The target was a 50S ribosomal protein L7ae-like protein from Clostridia, possibly a single domain of it, and the binder was a nanobody of 120 residues.

Target sequence: MQPDLQDVQFFVGLKQSTEAIKNGTAKKAYIANDADDHIRLPFVALCNEKGVPLEFCETKEKLGKDFGISVCAACAVILK

Starting nanobody: QVQLQESGGGLVQAGGSLRLSCAASGSTSGINVMGWYRQAPGKEREFVAGILGVIYTVYADSVKGRFTISRDNDTVYLQMNSLKPEDTAVYYCAAGEGGYGPGDKITIYWGQGTQVTVSS

Folding the sequences together gives this model.
């Protein structure tokens, strides 16, 4: 099926991003290098375990801006 | 409350290039997707390219490898290379709010369009 702007879906934030990774709906994940270790380390481990490609972003501010939102984000995913 | 203004259309020979621009103004803080659609005479409007924030791009199969979408703040660009007569259409900028996961409603704003004509 041809993509459409209405078909671009994503989650921002730990809870929904983690759920998407665990249930196999995450296409790619993103994590900020300055996210708290208690968030960042388990998130990286989960992505490795589930085989979800993971990109590291320099800061939470940049990750938020890269996703087009006005707030900082520790992690995010693009959905399949 | 979002206005989109396209520019950069025109007449070009087949094999040539054009760069379209679209600036969003107004209440733009909620816009997280932007993109381009096109409509040729007698045809339905079709998706061309989209970008989420600045991080994730998608393209229609018919333009992959020839068109490149990019974004700088509230301005989205479409670099169109290797143009064909089939690319002749009115190109519409689109911007969207929302879309956080399955079932979320997304609001789409539209520009007025810019004509691209590719002569053989």
């Amino acid at each position: 099926m041809q993509p459409d702007l209405q078909d671009v879906q994503f989650f921002v934030g730990l809870k929904q991003s983690t759920e998407a990774i665990k249930n196999g709906t995450a296409k790619k994940a993103y994590i900020a290098n300055d996210a708290d270790d208690h968030i960042r380390l388990p998130f990286v481990a989960l992505c490795n375990e589930k085989g979800v490609p993971l990109e590291f972003c320099e800061t939470k501010e940049k990750l938020g801006k890269d996703f087009g939102i006005s707030v900082c984000a520790a992690c995010a995913v693009i959905l399949k | 409350q979002v206005q989109l203004q396209e520019s950069g259309g025109g007449l070009v020979q087949a094999g040539g290039s054009l760069r379209l621009s679209c600036a969003a103004s107004g209440s733009t803080s909620g816009i997280n997707v932007m993109g381009w659609y096109r409509q040729a005479p007698g045809k339905e409007r079709e998706f061309v390219a989209g970008i989420l924030g600045v991080i994730y791009t998608v393209y229609a199969d018919s333009v992959k490898g020839r068109f490149t979408i990019s974004r700088d703040n509230d301005t989205v660009y479409l670099q169109m290379n290797s143009l064909k007569p089939e690319d002749t259409a009115v190109y519409y900028c689109a911007a969207g709010e929302g879309g956080y996961g399955p079932g979320d409603k997304i609001t789409i704003y539209w520009g007025q369009g810019t004509q691209v004509t590719v002569s053989s």

The target's site comprised an N-terminal stretch around Pro3 to Val8, strand residues including Phe10, Tyr30 and Ile78, and a helix bearing Lys62, Lys65, Asp66 and Phe67 that led into a loop at Gly68. Numbering is sequential along each chain and follows no antibody scheme. All complexes were computer models, so structures and binding outcomes alike were predicted rather than measured. The starting nanobody served as the first baseline.

## Variant 1: N32R

In terms of binding the target, N32R presumably made the binder inferior to the baseline. Asn32 in CDR1 had rested against the target's Phe10 and Gly68. With the long, charged arginine there, the complex could not be modelled reliably, leaving the cause uncertain.

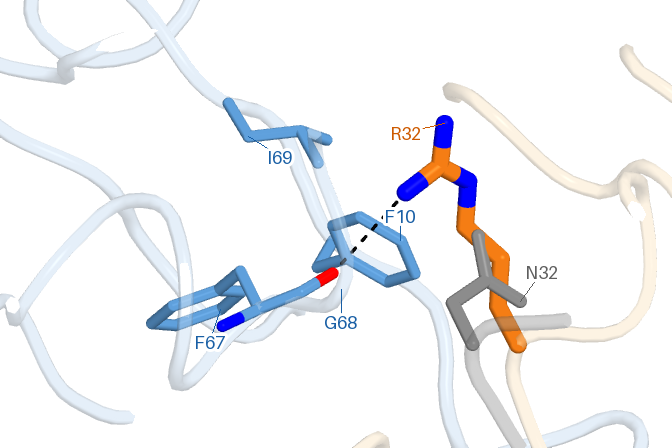
N32R beside target Phe10, Phe67, Gly68 and Ile69, with the old side chain gray, the new one orange and target residues blue. In every panel, a dashed line is a polar contact in that particular model; some don't hold up in repeat predictions, and the text doesn't count them.

## Variant 2: V54S

Against the target, V54S made for a much better binder in the prediction. Val54 in CDR2 had leaned on the target's Asp66 and shared a backbone hydrogen bond with it. Serine added side-chain hydrogen bonds to Lys62 and Asp66, and the binder's Gly53 gained a backbone bond to Asp66. A small hydroxyl probably suited this charged surface better than a hydrocarbon. The variant became the baseline.

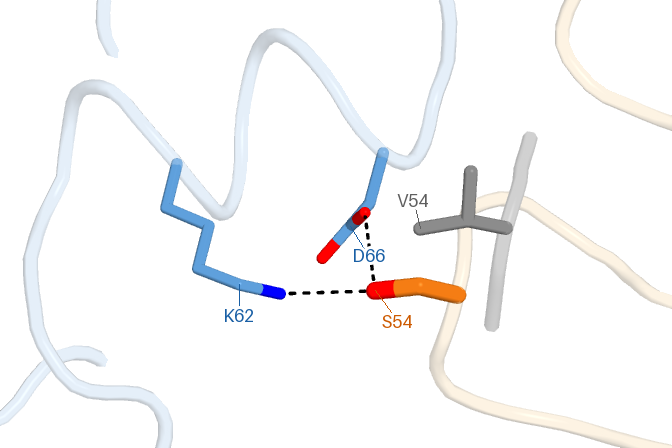
V54S with target Lys62 and Asp66.

## Variant 3: Y100D

For Y100D, the predicted call was far worse. Tyr100 in CDR3 had packed against the target's Phe10, Val12 and Ile69 while hydrogen bonding to the backbone of Phe67 and Gly68. Aspartate retained only the Phe10 contact, and was presumably too short and too polar for this hydrophobic patch.

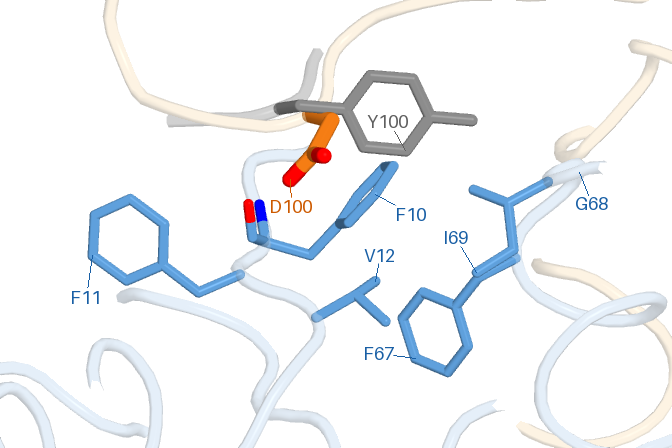
Y100D with target Phe10, Val12, Phe67, Gly68 and Ile69.

## Variant 4: N32Y+G98V

N32Y+G98V was predicted to leave the binder far inferior to the baseline. Asn32 had lain against the target's Phe10 and Phe67, and Gly98 in CDR3 had grazed Phe10. No dependable binding arrangement emerged. Added bulk near Phe10 may have been responsible, but neither mutation could be singled out.

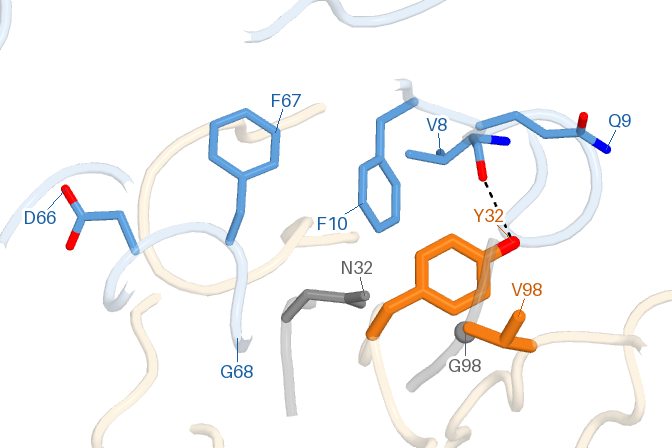
N32Y+G98V with target Val8, Phe10, Phe67 and Gly68.

## Variant 5: V58I+G96R

V58I+G96R made for a better binder in the model. Gly96 in CDR3 had lacked any stable target contact, whereas arginine hydrogen bonded to the target backbone at Leu5 and Val8. In CDR2, isoleucine traded valine's packing on the target's Pro3 for glancing contacts with Pro3, Asp4 and Val8. Arginine's reach toward backbone carbonyls offered a plausible explanation, although it was not tested alone. Both mutations entered the baseline.

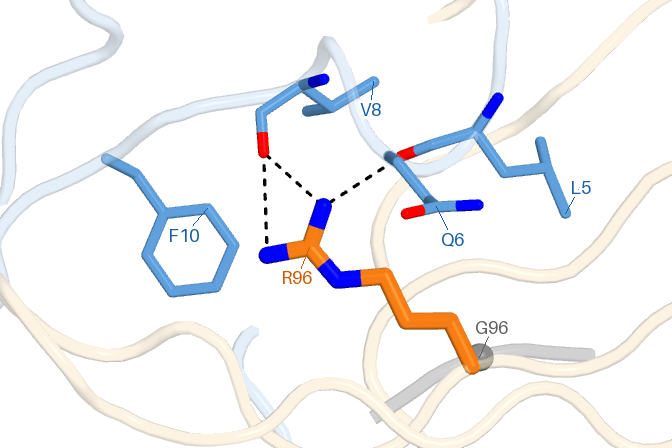
G96R with target Leu5, Gln6, Val8 and Phe10.

## Variant 6: M34F

The computed call on M34F was worse. Methionine and phenylalanine at this CDR1 position both only brushed the target's Leu5. Elsewhere, the binder's Tyr37 lost its packing on Asp4 and its Asn73 lost a hydrogen bond to Lys65, suggesting that the rigid ring acted indirectly.

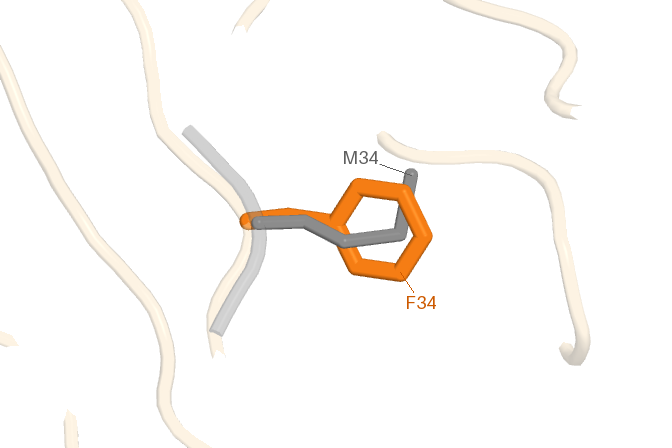
M34F, with no target residue near enough to be drawn.

## Variant 7: N32R+I106Q

For target binding, N32R+I106Q was presumably inferior to the baseline. Arg32 packed and hydrogen bonded at the target's Gly68 but gave up asparagine's contacts with Phe10 and Phe67. In CDR3, glutamine only skimmed the target's Gln6 and Gln9, where Ile106 had packed on Gln6. The binder's Ser54 also lost its bond to Lys62.

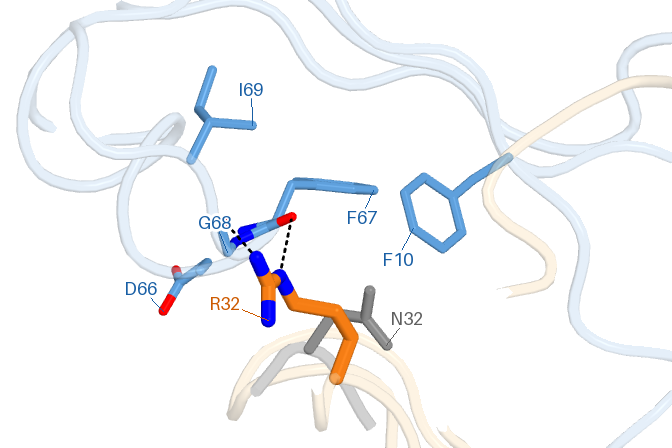
N32R with target Phe10, Phe67 and Gly68.

## Variant 8: I106Q

I106Q alone made for an essentially unchanged binder in the prediction, and the baseline was kept. Glutamine packed on the target's Gln6, as isoleucine had, and added a hydrogen bond to its backbone. This tolerance of a polar side chain pointed to N32R as the likely liability in the preceding variant.

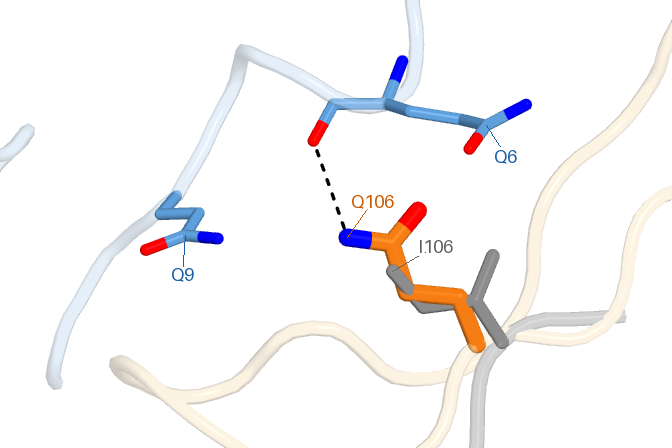
I106Q with target Gln6 and Gln9.

## Variant 9: L52A+S54T

For L52A+S54T, the modelled call was far worse. Leu52 in CDR2 had packed against the target's Phe10 and Phe67, whereas alanine made only faint contacts with Val8, Asp66 and Ile78. Thr54 still hydrogen bonded to the target's Asp66 but no longer to Lys62. Lost hydrophobic packing and lost polar bonding could each have contributed.

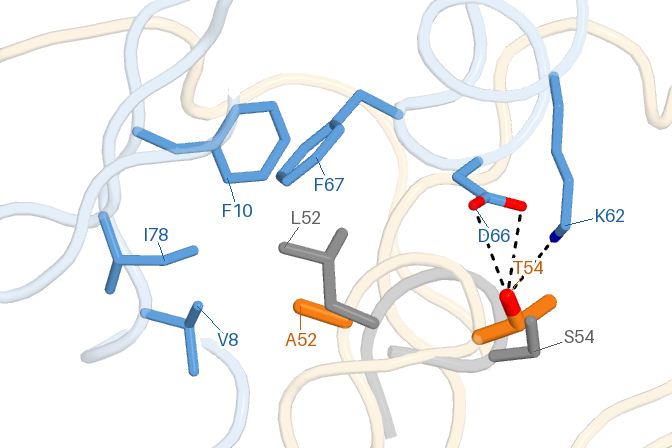
L52A+S54T with target Phe10, Lys62, Asp66 and Phe67.

## Variant 10: L52Y+I55V

L52Y+I55V presumably left the binder far inferior to the baseline. Leu52 and Ile55 had together covered the target's Phe10, Tyr30, Asp66 and Phe67, and the variant yielded no trustworthy complex. Enlarging one side chain while shortening the other may have spoiled the fit of CDR2.

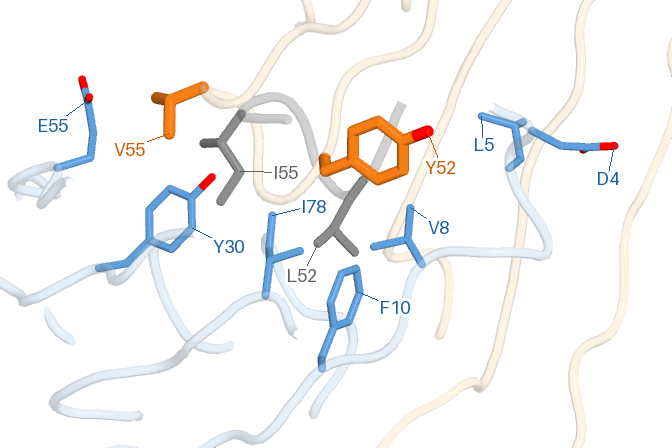
L52Y+I55V with target Val8, Phe10, Tyr30 and Ile78.

## Variant 11: G50A+I55V

Against the target, G50A+I55V was expected to make a worse binder. Alanine in CDR2 packed on the target's Leu5, which Gly50 had only grazed. Val55 kept isoleucine's contact with the target's Tyr30 but no longer packed on Asp66 or Phe67. That loss may have outweighed the gain, though the mutations were not separated.

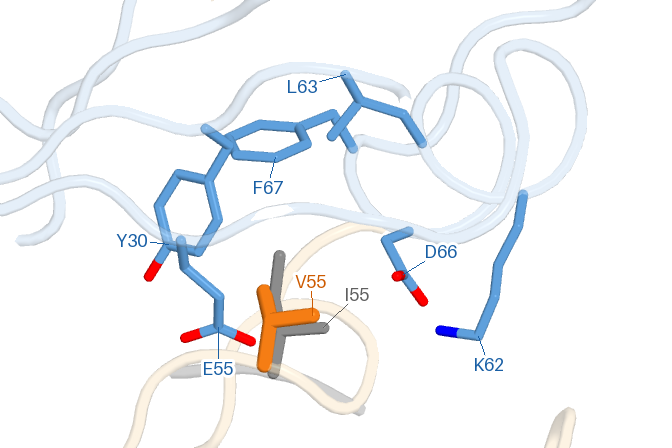
I55V with target Tyr30, Asp66 and Phe67.

## Variant 12: G53N+A94M

The predicted call on G53N+A94M was far worse. Gly53 had shared a backbone hydrogen bond with the target's Asp66, and Ala94, at the base of CDR3, had lightly touched Leu5. The variant could not be placed on the target with confidence. Either larger side chain might have disturbed its loop.

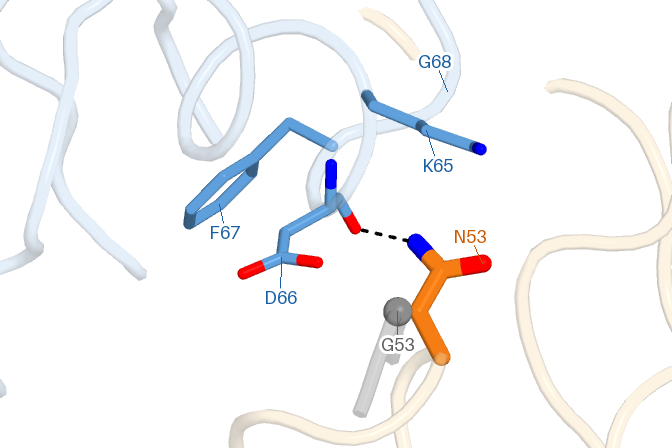
G53N with target Lys65, Asp66, Phe67 and Gly68.

## Variant 13: G35N+G53S

In modelled binding, G35N+G53S was far inferior to the baseline. Ser53 packed and hydrogen bonded at the target's Asp66, but glycine's backbone-to-backbone bond was gone. Asn35 in CDR1 made only slight contact with the target's Leu5 and Gln6, much as glycine had with Leu5. The binder's Tyr37 lost its Asp4 packing and Leu5 backbone bond and engaged Gln6, suggesting a shifted interface.

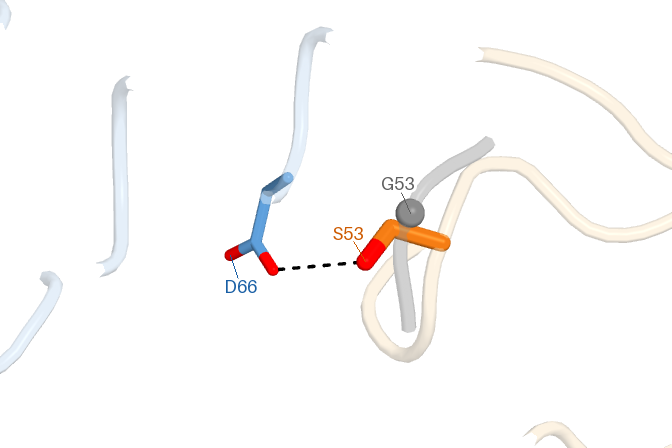
G53S with target Asp66.

## Variant 14: G50Y+L52R

G50Y+L52R made for a much worse binder in the prediction. Gly50 had lain near the target's Leu5 and Leu52 against Phe10 and Phe67, but the variant gave no credible model of the complex. A large ring in place of glycine and a charge in place of leucine were both plausible causes.

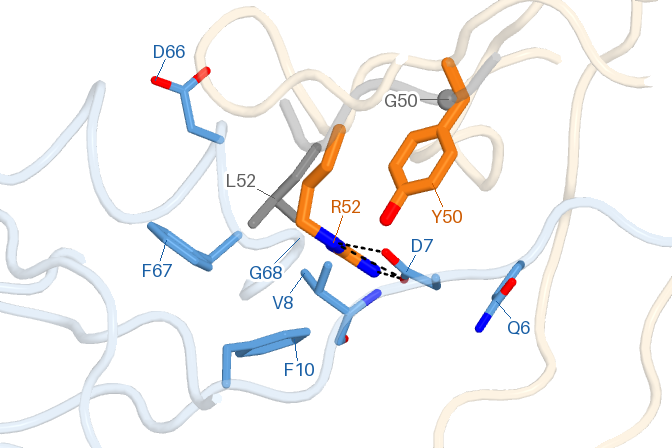
G50Y+L52R with target Val8, Phe10 and Phe67.

## Variant 15: I58F

For I58F, the computed call was little or no difference. Phenylalanine packed on the target's Pro3, Leu5 and Val8, where isoleucine had made only light contacts, while the binder's Val33 lost its packing on Val8. The position apparently had room for a ring without profiting from it, and isoleucine was retained.

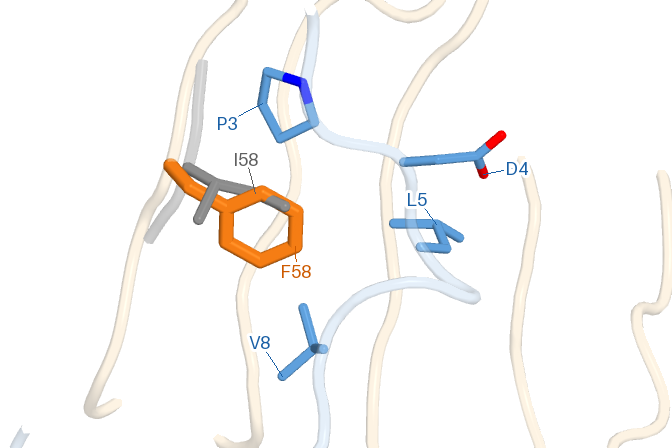
I58F with target Pro3, Asp4, Leu5 and Val8.

## Variant 16: S54F

S54F presumably made the binder far inferior to the baseline. Phenylalanine kept a backbone bond to the target's Asp66 but could not reproduce serine's side-chain bonds to Lys62 and Asp66. The binder's Gly53 and Asn73 also lost their bonds to this helix. As with valine, a nonpolar group seemed ill suited to the charged surface.

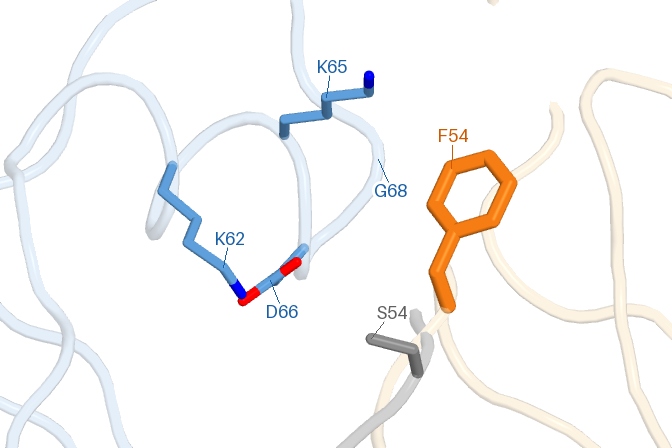
S54F with target Lys62, Lys65 and Asp66.

## Variant 17: S29L+A94L

S29L+A94L made for a far worse binder in the model. Leu29 in CDR1 remained marginal to the target's Gly68, as serine had been, while Leu94 packed on Leu5, which alanine had only brushed. However, the binder's Asn32, Val33 and Tyr37 lost packing on Phe67, Val8 and Asp4, respectively. The added bulk may have displaced established contacts.

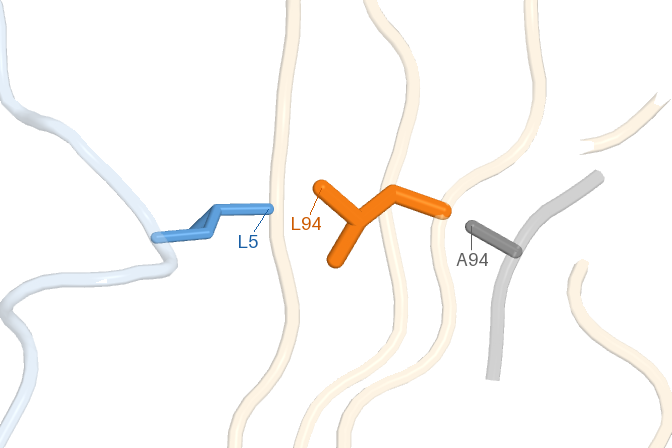
A94L with target Leu5.

## Variant 18: S54D+I106L

The predicted call on S54D+I106L was better. Aspartate replaced serine's hydrogen bonds with a salt bridge to the target's Lys62, despite lying near the like-charged Asp66. Leu106 packed on the target's Gln6 as isoleucine had. CDR3 also gained contacts, with Tyr100 packing on Val12, Gly101 bonding to the Phe10 backbone and Pro102 packing on Leu79. The salt bridge may have helped, but neither mutation was tested alone. Both were carried forward.

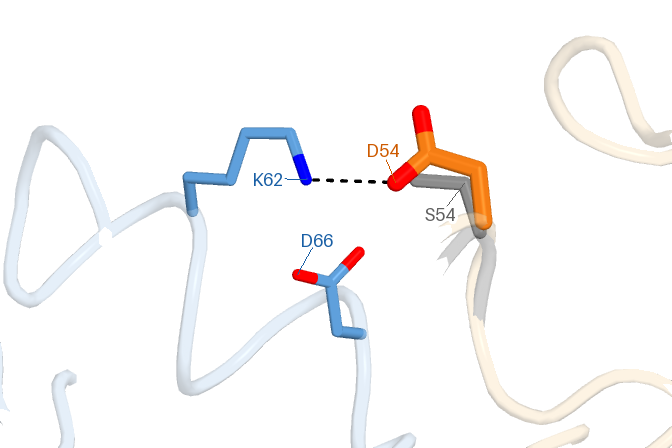
S54D with target Lys62 and Asp66.

## What the predictions favored

The best design carried V54D+V58I+G96R+I106L. It was predicted to bind far better than the starting nanobody, with a confidently modelled interface.

Final sequence: QVQLQESGGGLVQAGGSLRLSCAASGSTSGINVMGWYRQAPGKEREFVAGILGDIYTIYADSVKGRFTISRDNDTVYLQMNSLKPEDTAVYYCAAREGGYGPGDKLTIYWGQGTQVTVSS

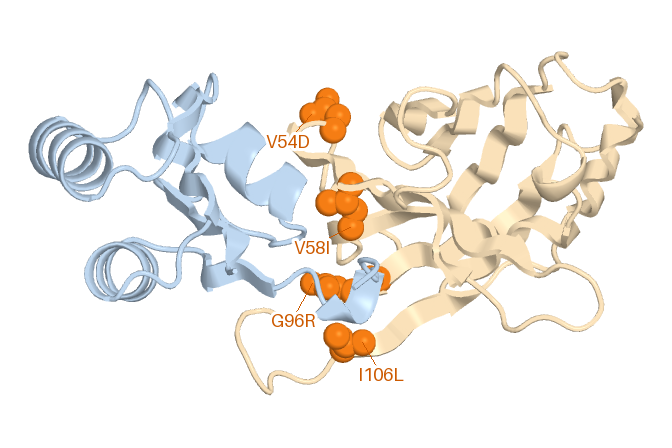
The final complex, with the target pale blue, the binder pale orange and side chains differing from the start as orange spheres.

The predictions favored hydrophobic cover for the target's Phe10, Phe67 and their neighbors. The binder supplied it through aliphatic Leu52 and Ile55 and through Tyr100, whose ring and hydroxyl combined packing with bonds to the target backbone. Against the charged helix, the preference was for a small polar residue at binder position 54, serine or aspartate, able to engage Lys62, with Gly53 bonding to the Asp66 backbone. The target's N-terminal stretch was held by framework Tyr37 and Phe47, neither of which was varied, and by the long hydrogen bond donor Arg96. Binder positions 58 and 106 were more permissive.

The models disfavored nonpolar side chains at binder position 54, aspartate at 100, arginine at 32 and phenylalanine at 34. Variants that replaced Leu52 or Ile55, or enlarged Gly35, Gly50, Gly53, Ala94 or Gly98, also fared worse, although all carried paired mutations. On this evidence, the predictions favored keeping those small residues small, preserving the hydrophobic packing, and placing polar groups where the target offered a charge or an accessible backbone.